# Engineering a nanobody against a Bacillus PH domain-containing protein

The target was a PH domain-containing protein from Bacillus, possibly a single domain of it.

Target sequence: MKAAESIETFKKWIAEIEESNERLQKKFEAVQKDFLQKNSRKEMLELIANEYAAEERDGFKAHFYYDNLAEEANELEKKYNQELRNYYKKSQYNNYLMNKLKEIIKIY

Starting nanobody, numbered sequentially along the chain: QVQLVESGGGLVQPGGRLRLSCAASGFTGPIVFMQWYRQSPGTERELVAAIPINGDFTDYGDSVKGRFTISRDNAKTTVYLEMNSLKPEDTATYYCSAWASARQYWGRGTQVTVSS

Modelled complex:
């Protein structure tokens, strides 16, 4: 009878999937941090600029390189959304696989 | 302590509408996305809808596309499931779920029954 060996094999696979989820989260968090920092600065400059009279807003934005910041934030937003979709798909698949392995262990 | 609390379930006639709510609290790390699942006796739990807390997509199970809408409040602590054109096949326990800190969290579920 090899049920105990099979259970230990399934437990090892679950642990590997959990490690994969942790690596996925670290990768996603790095991209998320970059985007949120740049977008938060962009939004703050926009709020401050709106306190100025219209004829002074362009000068304020130019002084703080708002167009460059906004362009960078938009590119990071695209990267963030791509990585979020990837994180979602892979975490859902990993969760499905872990749940199937846990059900198999219960049968034993 | 992490909590996901569903509300809004009940008994409704075919063709009717319901709105489910799920309030999240007690999370120490950021939630990445929240989901609705459902399960009927004798079936596997299935994805109904998903929405990220920040981001530009939603996901729906094929059987509910066009009838159900997932949304979130501005504070990003509550998600909703707007259920229209309900069918007897939608009868199930509906579970809220959240992904945070590389883990999936579950609510207790709320019953939706579609019957004449």
């Amino acid at each position: 009878m090899k049920a105990a060996e099979s259970i230990e094999t399934f437990k090892k696979w679950i642990a590997e999937i959990e490690e994969s989820n942790e690596r996925l989260q670290k990768k996603f968090e790095a991209v998320q941090k970059d985007f949120l920092q740049k977008n938060s600065r962009k939004e703050m400059l926009e709020l401050i600029a709106n306190e100025y009279a219209a004829e002074e807003r362009d000068g304020f934005k130019a002084h703080f390189y708002y167009d460059n910041l906004a362009e960078e934030a938009n590119e990071l937003e695209k990267k963030y959304n791509q990585e979020l979709r990837n994180y979602y798909k892979k975490s859902q698949y990993n969760n499905y696989l872990m749940n199937k392995l846990k059900e198999i262990i219960k049968i034993y | 302590q992490v909590q996901l609390v569903e509300s809004g379930g009940g008994l409704v006639q075919p063709g009717g509408r319901l709105r489910l709510s799920c309030a999240a609290s007690g999370f120490t790390g950021p939630i990445v996305f929240m989901q609705w699942y459902r399960q009927s006796p004798g079936t596997e739990r299935e994805l109904v809808a998903a929405i990220p807390i920040n981001g530009d997509f939603t996901d729906y199970g094929d059987s509910v596309k066009g009838r159900f809408t997932i949304s979130r409040d501005n504070a990003k602590t509550t998600v909703y499931l707007e259920m229209n054109s309900l069918k007897p096949e939608d009868t199930a326990t509906y579970y809220c779920s959240a992904w945070a800190s590389a883990r999936q969290y579950w609510g207790r579920g709320t019953q939706v029954t579609v019957s004449s």

All structures and binding outcomes here were predicted by computation, not measured.

## Contacts with the target's helices

With Pro52Gln, the binder was predicted to grip the target far worse than the starting design did. Pro52, in CDR2, had packed against target Leu84, whereas the variant could not be placed with confidence. A flexible, polar glutamine may have suited this leucine poorly, or the loop may have needed proline's rigidity.

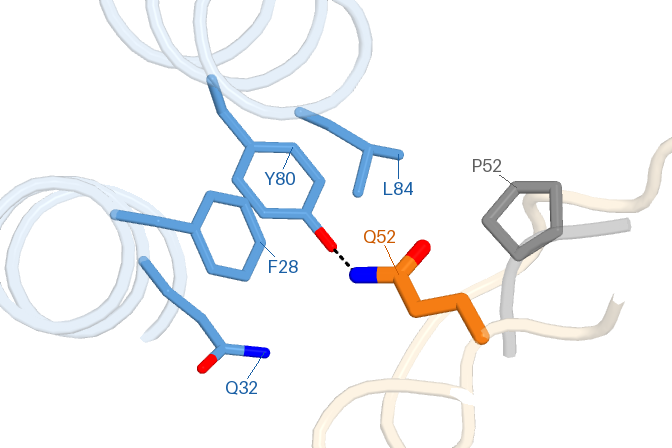
Pro52Gln near target Tyr80 and Leu84, with the old side chain gray, the new one orange and target residues blue. These views use one predicted model apiece and draw its polar contacts as dashes; the discussion ignores those that don't recur across predictions.

The predicted effect of Ser101Leu, in CDR3, was roughly neutral. The serine had only grazed target Gln25. Leucine packed against target Glu29, but binder Ala102 lost its backbone hydrogen bond to target Gln25, and the two changes may have cancelled. The starting sequence remained the working design.

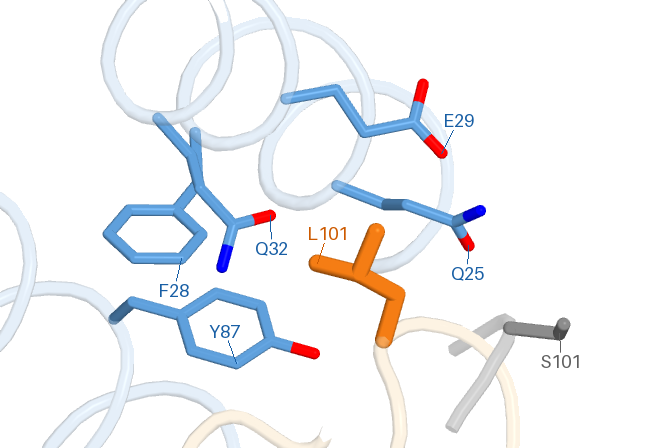
Ser101Leu near target Gln25, Phe28 and Glu29.

Phe33Leu, in CDR1, appeared detrimental to predicted binding and was dropped. The phenylalanine had rested against target Tyr87, Tyr88 and Gln92, and no reliable complex emerged with leucine. Both side chains are hydrophobic, so the flat ring's fit against the tyrosines probably mattered as well.

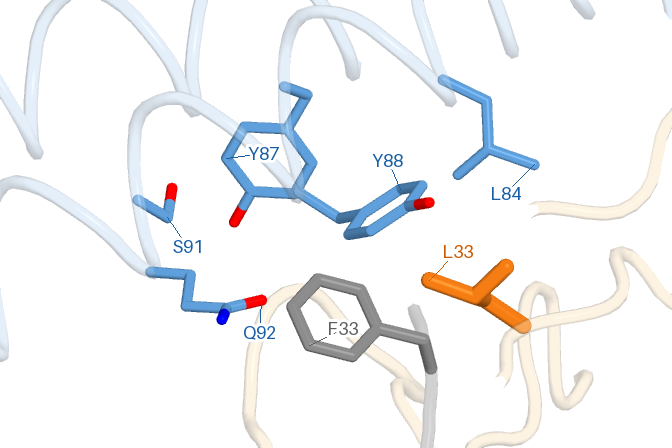
Phe33Leu among target Tyr87, Tyr88 and Gln92.

## CDR2 and the surface from target Tyr80 to Tyr88

The variant combining Phe33Asn, Asn54Gly and Phe57Tyr was expected to bind far worse. Besides the ring at position 33, it altered two CDR2 residues: Asn54, which had packed on target Tyr80 and made a backbone hydrogen bond to it, and Phe57, which had covered target Leu84, Arg85 and Tyr88. Its placement was uncertain, and no single mutation could be blamed.

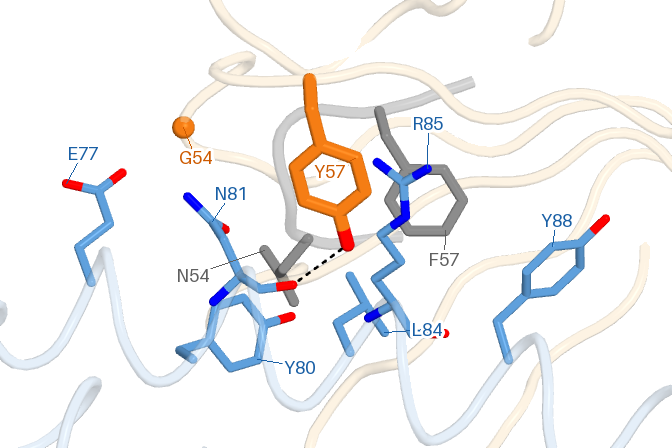
Phe57Tyr and Asn54Gly near target Tyr80, Leu84, Arg85 and Tyr88.

With Asn54Trp, Gly55Tyr and Asp59Tyr together in CDR2, the modelled grip was weaker. Asn54 had lain against target Tyr80, Gly55 had skimmed target Tyr80, Asn81 and Leu84, and Asp59 had packed on and hydrogen-bonded to target Tyr88. The added aromatic rings may have crowded the loop, but the model gave no trustworthy arrangement to confirm this. Neither combination was kept.

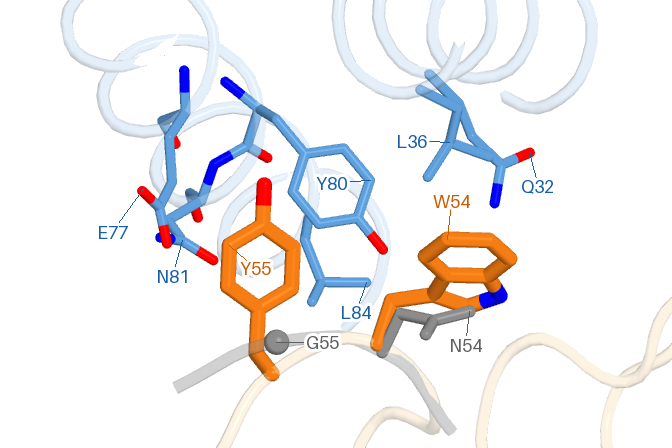
Gly55Tyr and Asn54Trp, laid onto the earlier design's pose, near target Leu36, Tyr80, Asn81 and Leu84.

The computed effect of Asn54Ile was favorable. Isoleucine kept both the packing and the backbone hydrogen bond with target Tyr80, and it also reached target Leu36. A backbone bond does not require a polar side chain, so the position was apparently free to exploit this hydrophobic patch. The variant became the working design.

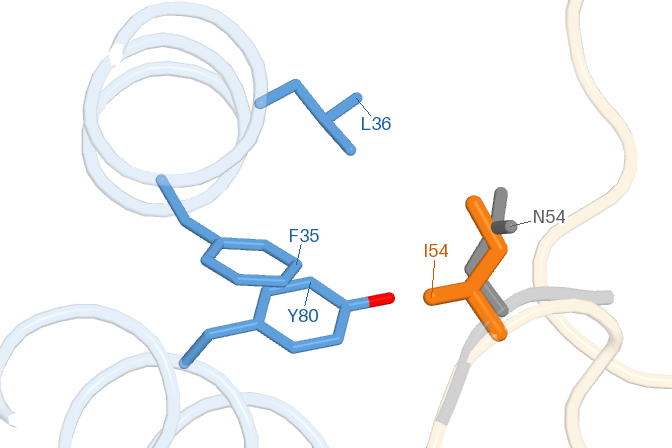
Asn54Ile beside target Phe35, Leu36 and Tyr80.

Asp59Tyr, now tested alone, appeared strongly detrimental to predicted binding and was discarded. The aspartate had packed on target Tyr88 and formed a hydrogen bond with it, while the variant found no dependable binding position. Two tyrosines can pack well together, but here the larger side chain may have lacked room.

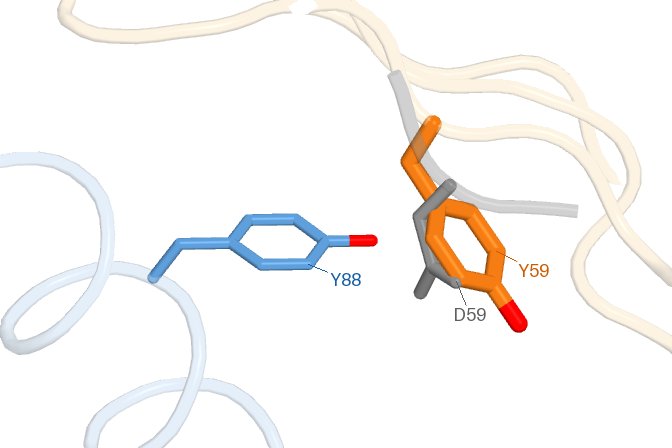
Asp59Tyr beside target Tyr88.

## The region around target Tyr87 and Tyr88

The Trp99Phe variant was predicted to bind about as well as the working design, which stayed in place. There, Trp99 of CDR3 hydrogen-bonded to target Tyr87 and packed on target Tyr87, Ser91 and Asn95. Phenylalanine retained only the packing on Tyr87 and Ser91, and binder Phe33 lost touch with target Gln92. The tryptophan's hydrogen bond thus seemed dispensable.

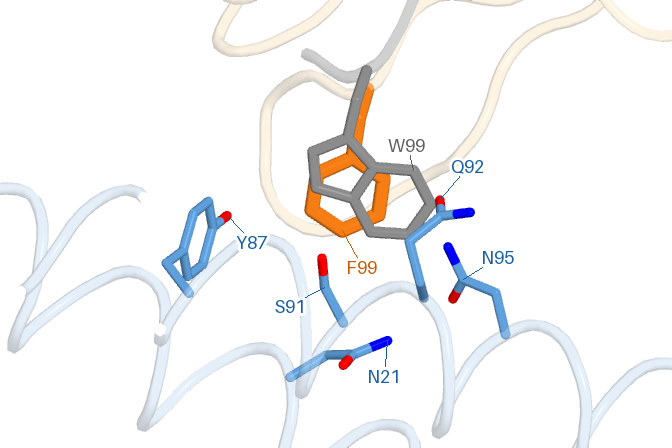
Trp99Phe near target Tyr87, Ser91 and Asn95.

With Phe33Trp, Gly55Ala and Ser101Asp, the binder was expected to hold the target far less well, and the set was dropped. It enlarged the ring that had met target Tyr87, Tyr88 and Gln92, added a methyl group near target Tyr80, and put a negative charge near target Gln25. No convincing complex was obtained, and the three effects could not be separated.

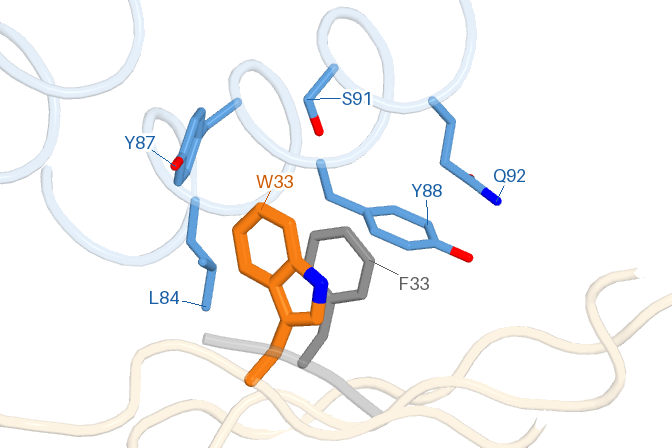
Phe33Trp among target Tyr87, Tyr88 and Gln92.

For Ala50Val, in CDR2, the calculated effect on binding was favorable, and the mutation joined Asn54Ile in the working design. Both alanine and valine packed on target Tyr88, but valine perhaps filled the space more completely. Binder Asp56 gained a hydrogen bond to target Asn81. Meanwhile, framework Tyr37 lost its bond to target Gln92, and binder Asp59 lost both its bond and its packing with target Tyr88. Those contacts were evidently not essential, which favored crowding as the explanation for the earlier Asp59Tyr result.

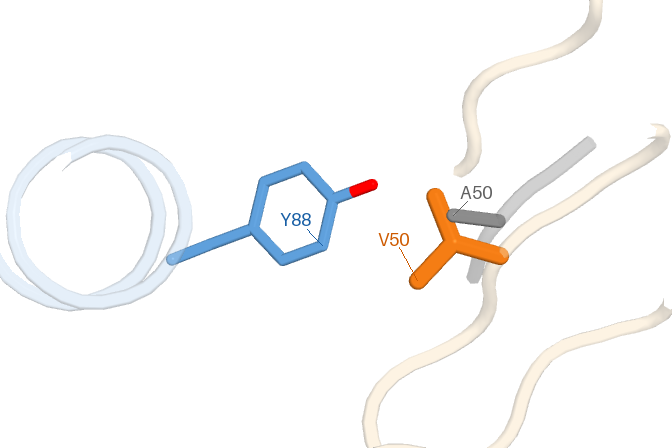
Ala50Val beside target Tyr88.

Trp99Thr appeared highly detrimental to modelled binding and was not kept. Where tryptophan had engaged target Tyr87, Ser91 and Asn95, threonine only brushed Tyr87. Binder Phe33 exchanged its contact with target Gln92 for one with Leu84, and binder Tyr37 regained its bond to Gln92, apparently without compensating. Since phenylalanine had been tolerated, threonine was probably too short to pack on the tyrosine.

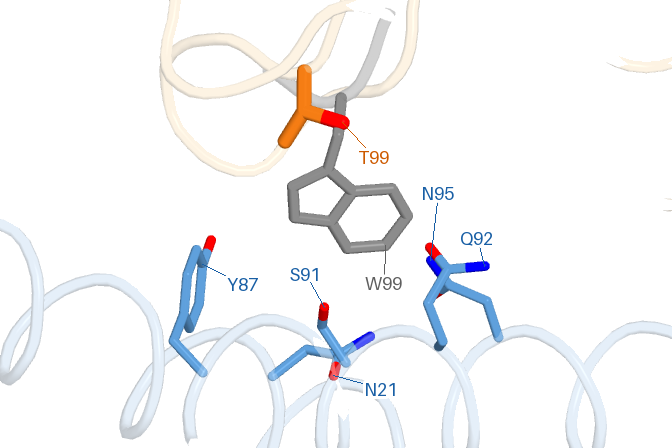
Trp99Thr near target Tyr87, Ser91 and Asn95.

The Phe33Ala variant probably bound far worse, according to the prediction, and was also set aside. It removed the ring lying against target Tyr87, Tyr88 and Gln92, and could not be positioned reliably. The setback exceeded that seen earlier with leucine, consistent with a site that needed both hydrophobic bulk and a particular shape.

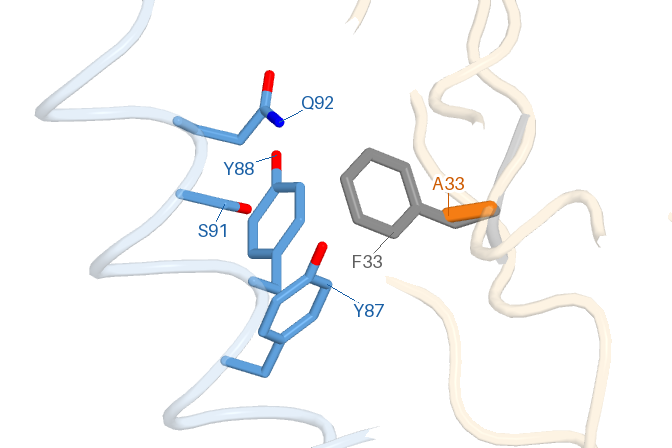
Phe33Ala, laid onto the earlier design's pose, near target Tyr87, Tyr88 and Gln92.

## The loops facing target Gln25, Gln32, Tyr80 and Tyr87

With Pro30Thr and Val32Phe in CDR1 and Ser101Asn in CDR3, the binder was predicted to grip better, and all three entered the working design. Val32 had packed on target Phe28 and Tyr87; phenylalanine kept both and extended to target Gln25, Glu29 and Gln32. Thr30 lightly touched target Gln32, where proline had made no lasting contact, and Asn101, like the serine, only skimmed target Gln25. Binder Ile54 also gained packing on target Gln32, and binder Ala102 on target Glu22. The ring's broad coverage offered a plausible explanation, but no variant isolated its contribution.

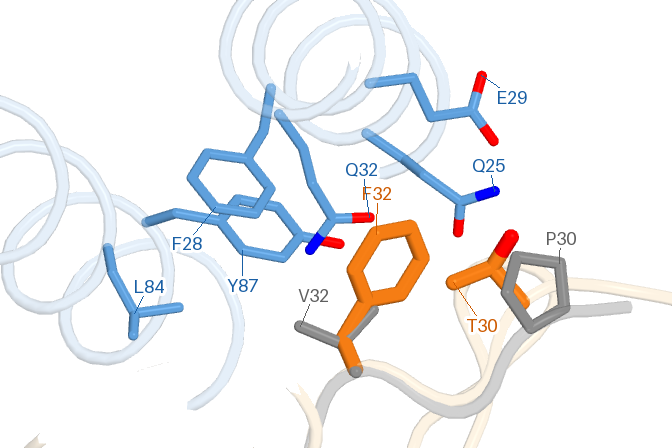
Val32Phe and Pro30Thr near target Gln25, Phe28, Glu29, Gln32 and Tyr87.

The predicted effect of Gly55Val was strongly unfavorable, so glycine stayed. It had made only glancing contact with target Tyr80, Asn81 and Leu84, yet the valine variant yielded no credible complex. Glycine may have allowed a close approach or a backbone turn that other residues could not. The earlier combinations containing tyrosine or alanine here were consistent with that idea.

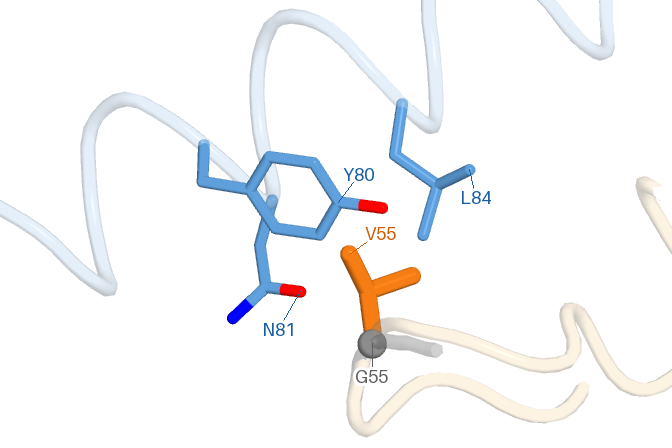
Gly55Val, laid onto the earlier design's pose, near target Tyr80, Asn81 and Leu84.

Trp99Gln appeared inconsequential for computed binding, and tryptophan was retained. Glutamine gave up the packing on target Asn21, Ser91 and Asn95 and the bond to Tyr87, but it still packed on Tyr87 and hydrogen-bonded to Asn95. Binder Gln104 switched from bonding with that asparagine to packing on it. Binder Tyr37 gained a hydrogen bond to target Gln92, and binder Ala102 a backbone bond to target Asn21. Taken with phenylalanine and threonine, this suggested that reaching Tyr87 mattered more than aromaticity.

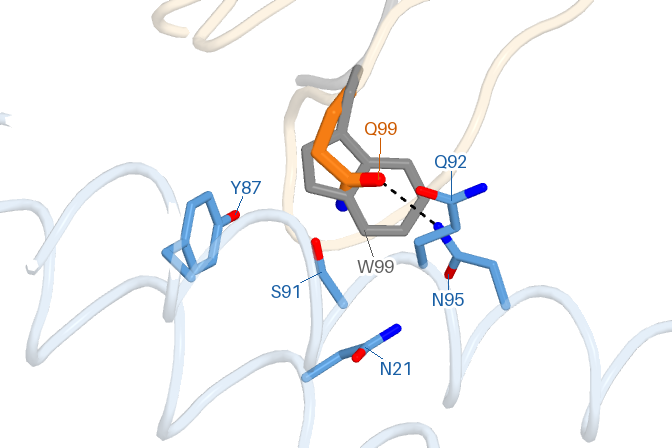
Trp99Gln near target Asn21, Tyr87, Ser91 and Asn95.

The Ile54Phe variant was expected to bind worse and was not adopted. Isoleucine had nestled against target Gln32, Phe35, Leu36 and Tyr80 while keeping the backbone bond to Tyr80. Phenylalanine lost that bond and merely grazed target Gln32, Tyr80 and Leu84. The patch seemed to suit a compact, branched hydrophobic group better than a rigid ring.

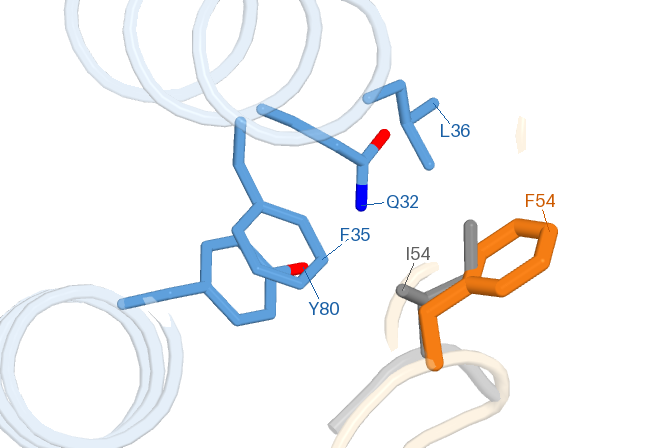
Ile54Phe among target Gln32, Phe35, Leu36 and Tyr80.

## The interface as a whole

The best design carried Pro30Thr, Val32Phe, Ala50Val, Asn54Ile and Ser101Asn. It was predicted to bind far better than the starting nanobody, with moderate confidence in the modelled interface.

Final sequence: QVQLVESGGGLVQPGGRLRLSCAASGFTGTIFFMQWYRQSPGTERELVAVIPIIGDFTDYGDSVKGRFTISRDNAKTTVYLEMNSLKPEDTATYYCSAWANARQYWGRGTQVTVSS

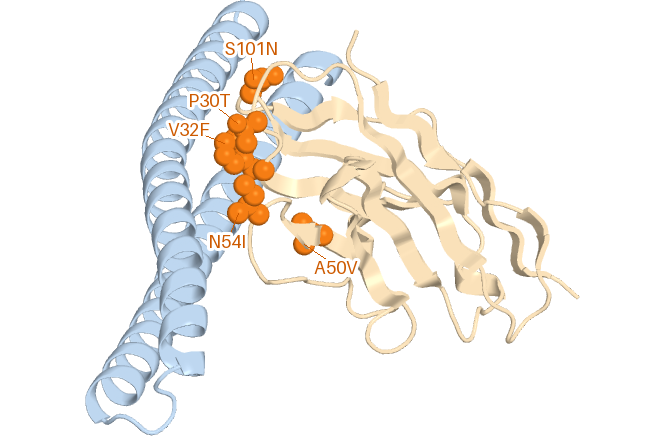
The final complex, with the target pale blue, the binder pale orange and the side chains that differ from the start as orange spheres.

The predictions favored closely fitted hydrophobic packing on target Tyr80, Leu84, Tyr87 and Tyr88, extending to Phe28, Phe35 and Leu36. On the binder, this meant phenylalanine at 33, valine at 50, proline at 52 and isoleucine at 54. Phenylalanine at 32 and at 57 also covered much of the target, although neither was tested alone. Position 99 seemed to need a side chain long enough to pack on target Tyr87, and tryptophan, phenylalanine and glutamine all served.

Polar contacts accompanied this core, including hydrogen bonds from binder Gln35 to target Gln92 and from binder Gln104 to target Asn95, and a salt bridge from framework Glu44 to target Lys100. These residues were never mutated, so their importance remained unknown.

The predictions argued against shrinking binder Phe33, replacing Pro52 with glutamine or Gly55 with valine, placing an aromatic ring at 54 or 59, and shortening position 99 to threonine. Added bulk appeared useful only where the target had room for it.